Researcher: The target is the nucleoid-associated protein DEG43_13155 from Actinomycetota, possibly just one domain of it: MNLGSILGAAQDMQAKVVESQQRLAAATVQGQSGGGAVQIDVNGGFQFQRVKIDPSVIDANDPEMLEDLILAALHDCSAQVEAAQSRENPVGGLDLGGLGGLGGLFGG

The starting binder is a nanobody, numbered sequentially along its chain rather than by an antibody scheme: QVQLVESGGGSVQAGGSLRLSCAASGNISNFGVVGWFRQAPGKEREGVAALLVKLRAPYYADSVKGRFTVSLDNAKNTVYLQMNSLKPEDTALYYCAAAAKYRLRRLFSPEYYQYWGQGTQVTVSA

Structure prediction before any mutation:
Amino acid sequence: MNLGSILGAAQDMQAKVVESQQRLAAATVQGQSGGGAVQIDVNGGFQFQRVKIDPSVIDANDPEMLEDLILAALHDCSAQVEAAQSRENPVGGLDLGGLGGLGGLFGG
Amino acid sequence: QVQLVESGGGSVQAGGSLRLSCAASGNISNFGVVGWFRQAPGKEREGVAALLVKLRAPYYADSVKGRFTVSLDNAKNTVYLQMNSLKPEDTALYYCAAAAKYRLRRLFSPEYYQYWGQGTQVTVSA
Repeated sequence: MNLGSILGAAQDMQAKVVESQQRLAAATVQGQSGGGAVQIDVNGGFQFQRVKIDPSVIDANDPEMLEDLILAALHDCSAQVEAAQSRENPVGGLDLGGLGGLGGLFGG
Repeated sequence: QVQLVESGGGSVQAGGSLRLSCAASGNISNFGVVGWFRQAPGKEREGVAALLVKLRAPYYADSVKGRFTVSLDNAKNTVYLQMNSLKPEDTALYYCAAAAKYRLRRLFSPEYYQYWGQGTQVTVSA
């Protein structure tokens, strides 16, 4: 029955979410393929920042080679971002299980 | 026409090591990929390792990761497969294969390879 206490807890949760999102946005990871022939920089919020391609894999007569390398590097990006996100919240049941109604704050 | 010749097979106790060699008669730099395959009696040929030649980028089947290493010596026109911590399950006829182009999703698909050696036997005793 204490509305001020409930509102304060929700505001604290929102602040923690924003802080976590800011730390993820500042964290850069790299996916790669072909032993580094394709490198893609991405942050913990899935914002892609840079692509570097070794010229030796650019062949107009074989575009599928580069397409495969790019897709593999993107898959590696996904793995790296997921690992970074897990480090921010390594215990999945800690707080959000009791506040499941606030999950919409990550939406949009 | 390119010829591939494997060597280095033999018998070894479990936990032992062998190094296989794949010597090419043509210029190995003309290939996009060199792969190692193996076939045990009664089983289908399976991919073990592959090397993207120009990039020197190795790929391994899960069953051999951490135990096998593929490498290239351009001067000798030869690809090697270093096999450590061998298990009885590694017993097979080992083949070297090469293709002009590669696809990462097809590195372990035998039908994608154009040139094949005759194979070298590896036997691992318990």

Where do they meet?

Modeller: The target site includes helical residues Glu64, Met65, Asp68, Leu69, Leu71 and Ala72, strand residues Ser33 and Ala37, and loop residues Gly34, Gly35, Ser56, Val57 and Asp62. The binder's CDR2 loop lies near Gly34, and its CDR3 faces the helical part. Every structure and binding change here comes from computation, with no measurement to confirm it.

Researcher: What does Tyr59 to Phe do in the binder's CDR2?

Modeller: Predicted affinity is much lower. Tyr59 hydrogen-bonds to the backbone of target Gly34, and the mutant has no reliable pose. Phe lacks only the hydroxyl, which suggests that this bond matters.

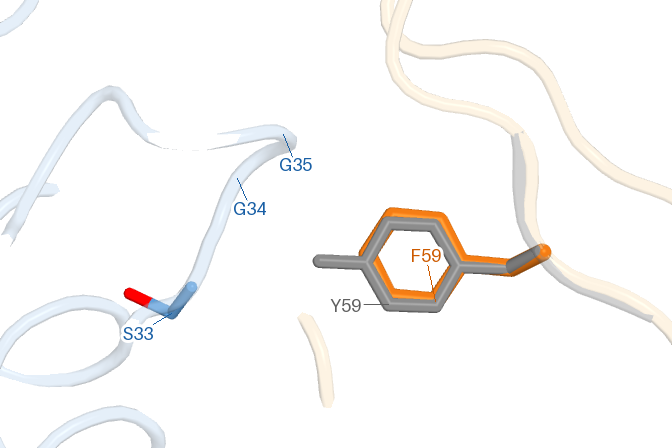
Tyr59 to Phe, overlaid on the parent's pose near Ser33, Gly34 and Gly35, with the old side chain gray, the new one orange and target residues blue. These views use one predicted model apiece and draw its polar contacts as dashes; some don't hold up in repeat predictions, and the text doesn't count them.

Researcher: And Leu55 to Met, in the same loop?

Modeller: It is predicted to be harmless. Leu55 rests against target Gly34, Ala37 and Val57, whereas Met touches Ala37 and Asp54. Binder Leu52 picks up Gly34, while binder Leu104 loses its packing against target Asp68. Another flexible, nonpolar side chain seems acceptable, but the parent sequence stays.

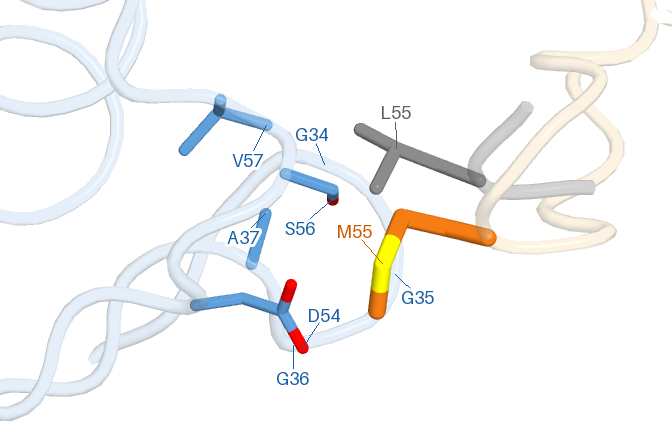
Leu55 to Met, with target Gly34, Ala37, Asp54 and Val57.

Researcher: What about Arg103 to Asn in CDR3?

Modeller: That is predicted to weaken binding sharply. Arg103 forms salt bridges with target Asp62 and Glu64 and lies against Glu64. Short, neutral Asn probably replaces neither role, and the model cannot place the mutant with confidence.

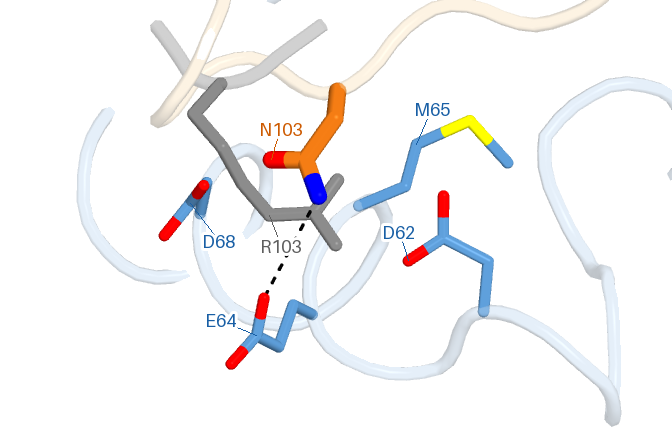
Arg103 to Asn, with target Asp62, Glu64, Met65 and Asp68.

Researcher: How does Leu55 to Asn fare?

Modeller: The mutant is far less likely to bind, by the model, and its pose is uncertain. Asn is close to Leu in size, so its polar amide may be a poor match for target Ala37 and Val57.

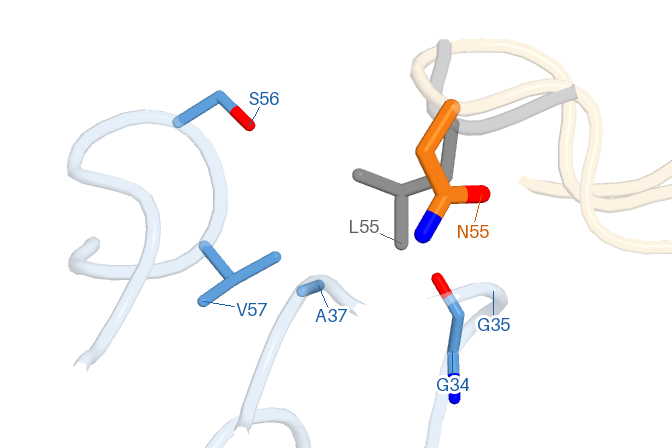
Leu55 to Asn, overlaid on the parent's pose near target Gly34, Ala37 and Val57.

Researcher: Phe31 to Leu, in CDR1?

Modeller: Predicted affinity is about the same. Neither side chain makes lasting contact with the target, and the mutation is not kept.

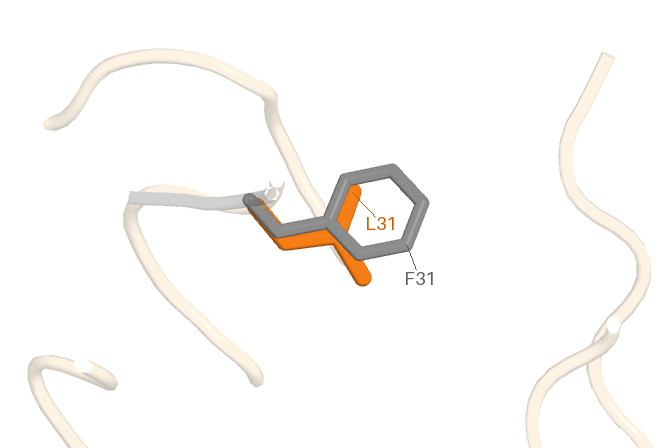
Phe31 to Leu, with no target residue close enough to draw.

Researcher: What happens with Arg103 to Leu?

Modeller: It is predicted to leave binding roughly unchanged, so Arg stays. The salt bridges disappear, but Leu lies against target Glu64 and Asp68. Packing against their carbon atoms may compensate, so positive charge appears dispensable here.

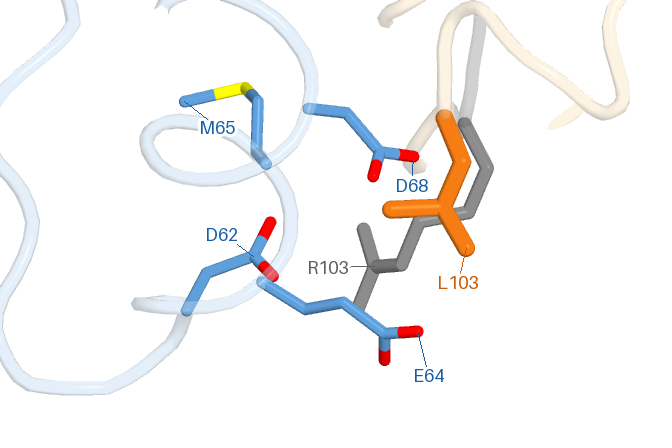
Arg103 to Leu, with target Asp62, Glu64, Met65 and Asp68.

Researcher: And Leu55 to Gly?

Modeller: That is predicted to be very harmful, and no dependable pose emerges. Gly removes the side chain that covers target Gly34, Ala37 and Val57, and may also loosen CDR2.

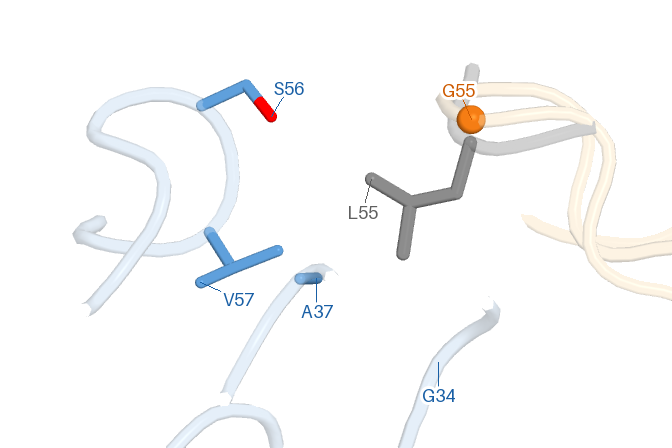
Leu55 to Gly, overlaid on the parent's pose near target Gly34, Ala37 and Val57.

Researcher: Leu55 to Thr?

Modeller: Predicted affinity is lower, though the drop is smaller than with Gly or Asn. The pose is again doubtful. Thr offers a methyl group, but its hydroxyl probably suits this nonpolar patch poorly.

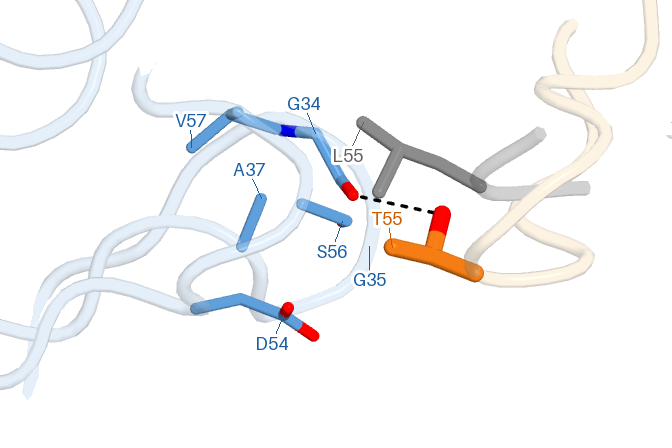
Leu55 to Thr, with target Gly34, Ala37, Asp54 and Val57.

Researcher: What does Ala57 to Leu do in the binder's CDR2?

Modeller: It is predicted to weaken binding greatly. Binder Ala57 sits against target Gly34, where there may be room for little more than a methyl group. Crowding is only an inference, since the mutant has no trustworthy pose.

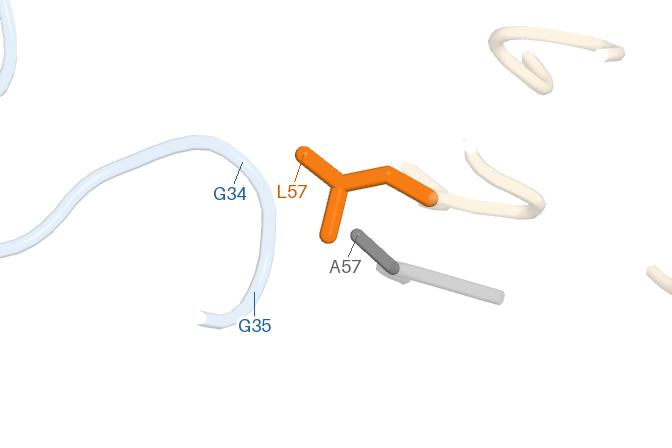
Ala57 to Leu, with target Gly34 and Gly35.

Researcher: How about Arg103 to His?

Modeller: The model makes this mutant much less likely to bind and leaves its placement unresolved. The mostly neutral ring probably offers neither Arg's reach to target Asp62 and Glu64 nor Leu's aliphatic packing.

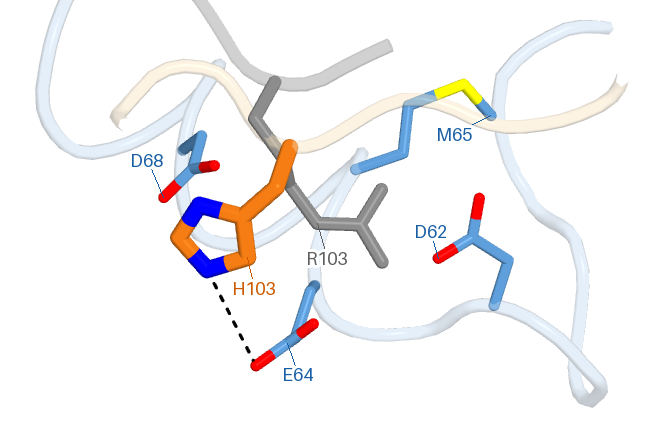
Arg103 to His, with target Asp62, Glu64, Met65 and Asp68.

Researcher: Tyr59 to Ile?

Modeller: Predicted affinity falls steeply, with no convincing pose. Ile's side chain cannot hydrogen-bond to target Gly34, and nonpolar bulk seems no substitute.

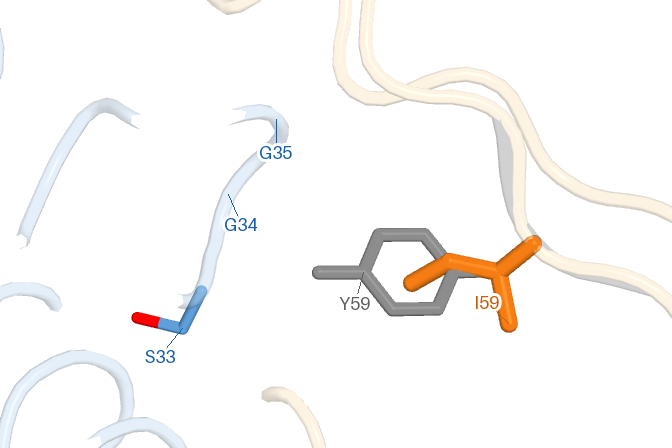
Tyr59 to Ile, overlaid on the parent's pose near target Ser33, Gly34 and Gly35.

Researcher: What about Ser109 to Glu, in CDR3?

Modeller: It is predicted to be harmless, with no gain to carry forward. Neither residue steadily touches the target. Elsewhere, binder Arg105 gains a salt bridge to target Glu64, while binder Lys101 loses contact with target Asp62.

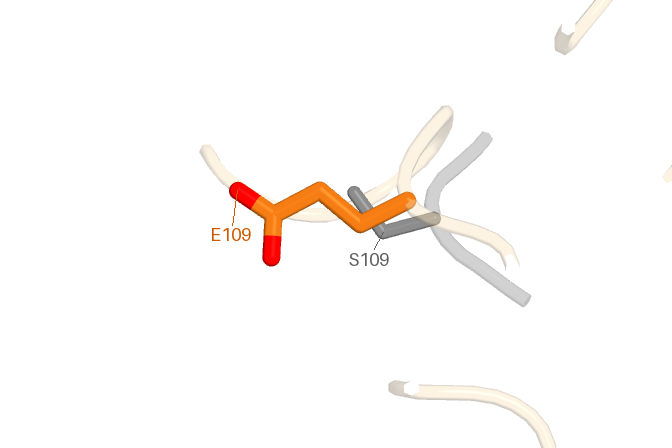
Ser109 to Glu, with no target residue near enough to show.

Researcher: And Tyr59 to Arg?

Modeller: This is predicted to be strongly harmful, and the pose is unreliable. Arg can donate hydrogen bonds, but its flexible, charged chain may not present one to target Gly34 as Tyr's rigid ring does.

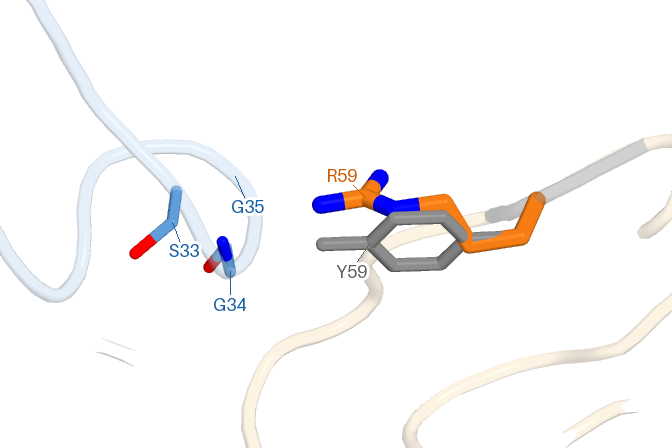
Tyr59 to Arg, overlaid on the parent's pose near target Ser33, Gly34 and Gly35.

Researcher: Leu55 to Val?

Modeller: Predicted affinity holds about level, and Leu stays. Of Leu's contacts, Val retains only target Ala37. Val resembles Thr in shape yet fares better, which suggests that nonpolar character matters more than reaching the whole patch.

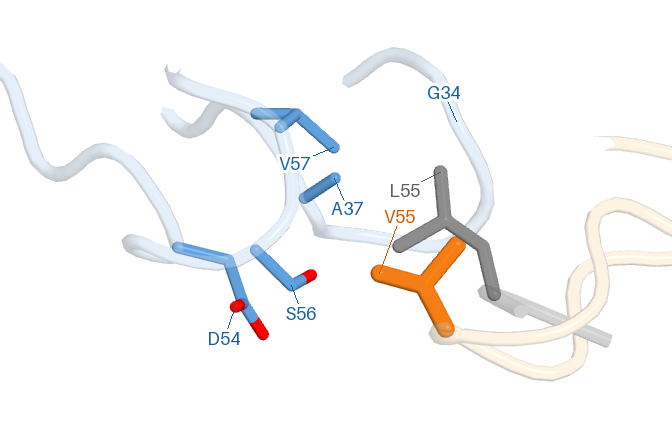
Leu55 to Val, with target Gly34, Ala37 and Val57.

Researcher: What does Tyr102 to Leu do in CDR3?

Modeller: Predicted affinity is much higher, and this mutant becomes the parent sequence. Both side chains lie against target Met65. Binder Arg105 gains a backbone hydrogen bond to target Asp68, while binder Lys101 and Leu104 lose their packing against Asp62 and Asp68, respectively. The smaller Leu may fit Met65 better and let the loop settle differently.

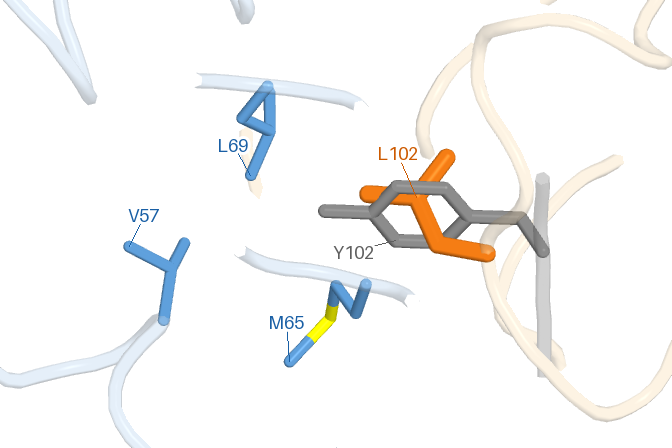
Tyr102 to Leu, with target Val57, Met65 and Leu69.

Researcher: From that parent, what about Leu104 to Tyr in CDR3?

Modeller: It is predicted to weaken binding and is not kept. Tyr preserves Leu's backbone hydrogen bond to target Asp68 and its contact with Leu69, and also reaches Ser33, Gly34 and Ala72. Binder Tyr59 gains a hydrogen bond to the target's Gly35 backbone. However, binder Leu55 loses target Val57, and binder Ala57 loses Gly34. The ring may be nudging CDR2 out of place.

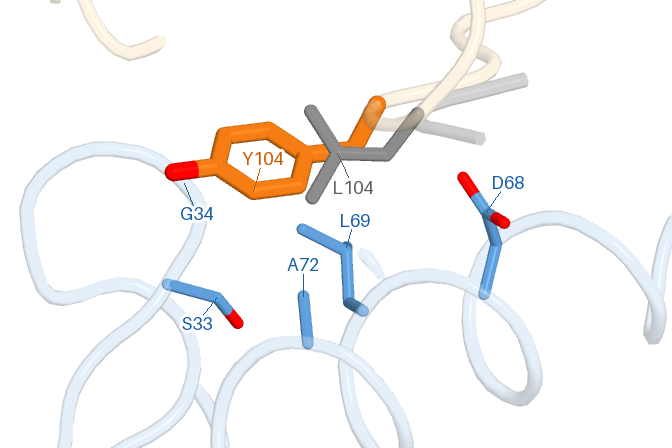
Leu104 to Tyr, with target Ser33, Gly34, Asp68, Leu69 and Ala72.

Researcher: And its neighbor, Arg105 to Leu?

Modeller: That is predicted to strengthen binding, and it joins Leu102 in the parent sequence. The salt bridge to target Asp68 goes, but the backbone hydrogen bond to it remains, as does packing against Asp68 and Leu71. Binder Leu104 also gains target Ala72. Nonpolar contact with the helix seems worth more here than the charge pair.

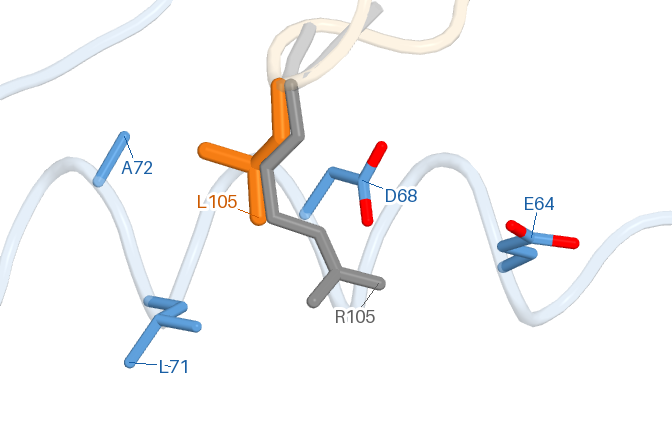
Arg105 to Leu, with target Glu64, Asp68, Leu71 and Ala72.

Researcher: With Leu105 in place, what does Leu102 to Tyr do?

Modeller: The reversal is predicted to be very harmful, so Leu102 stays. Tyr still touches target Met65, and binder Lys101 and Leu104 regain their packing against Asp62 and Asp68. But binder Leu105 loses its backbone hydrogen bond to Asp68, Leu104 loses Ala72, and Leu52 loses Gly34. That hydrogen bond accompanies Leu102 in both comparisons, supporting the idea that position 102 sets how the loop sits.

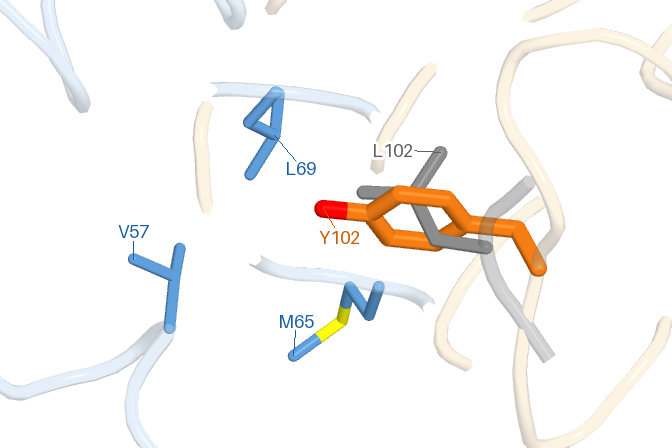
Leu102 to Tyr, with target Val57, Met65 and Leu69.

Researcher: How does Leu55 to Trp fare?

Modeller: It is far less likely to bind than the parent, by the model. Trp keeps target Ala37 and Val57 but loses Gly34. That loss alone explains little, since Val also gives up Gly34 without harm. The large ring may simply fit badly.

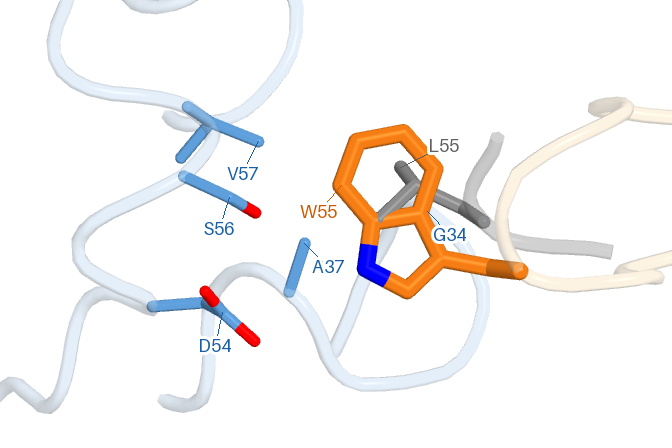
Leu55 to Trp, with target Gly34, Ala37, Asp54 and Val57.

Researcher: Which design is best overall?

Modeller: The one carrying Tyr102 to Leu and Arg105 to Leu. Its predicted affinity is much higher than the starting design's, though confidence in the modelled interface is moderate. Its sequence is: QVQLVESGGGSVQAGGSLRLSCAASGNISNFGVVGWFRQAPGKEREGVAALLVKLRAPYYADSVKGRFTVSLDNAKNTVYLQMNSLKPEDTALYYCAAAAKLRLLRLFSPEYYQYWGQGTQVTVSA

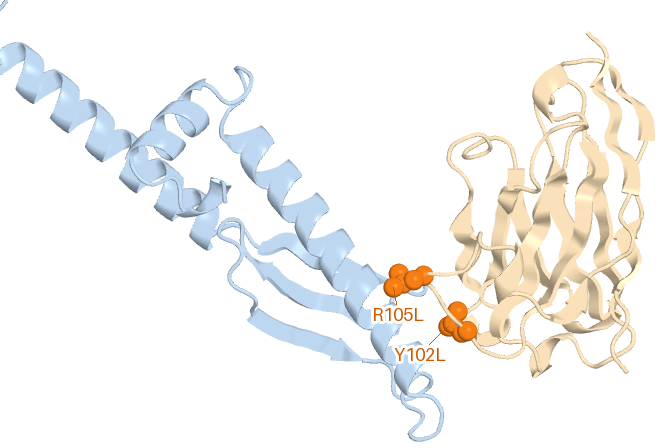
The whole final complex, with the target pale blue, the binder pale orange and the side chains changed from the start as orange spheres.

Researcher: What does this target want from a binder?

Modeller: In CDR2, the predictions favor a close fit around target Gly34, with Leu52 and a small Ala57 against it and Tyr59 hydrogen-bonding to its backbone. Binder position 55 needs a medium-sized nonpolar side chain at Ala37, such as Leu, Met or Val.

In CDR3, they favor leucines along the target helix: Leu102 on Met65, Leu104 on Leu69 and Ala72, and Leu105 on Asp68 and Leu71, with backbone hydrogen bonds from 104 and 105 to Asp68. Position 103 accepts Arg for salt bridges or Leu for packing, so this acidic surface does not demand positive charge.

The predictions argue against replacing Tyr59, enlarging Ala57, putting Gly, Asn, Thr or Trp at 55, putting Asn or His at 103, and placing Tyr at 102 or 104.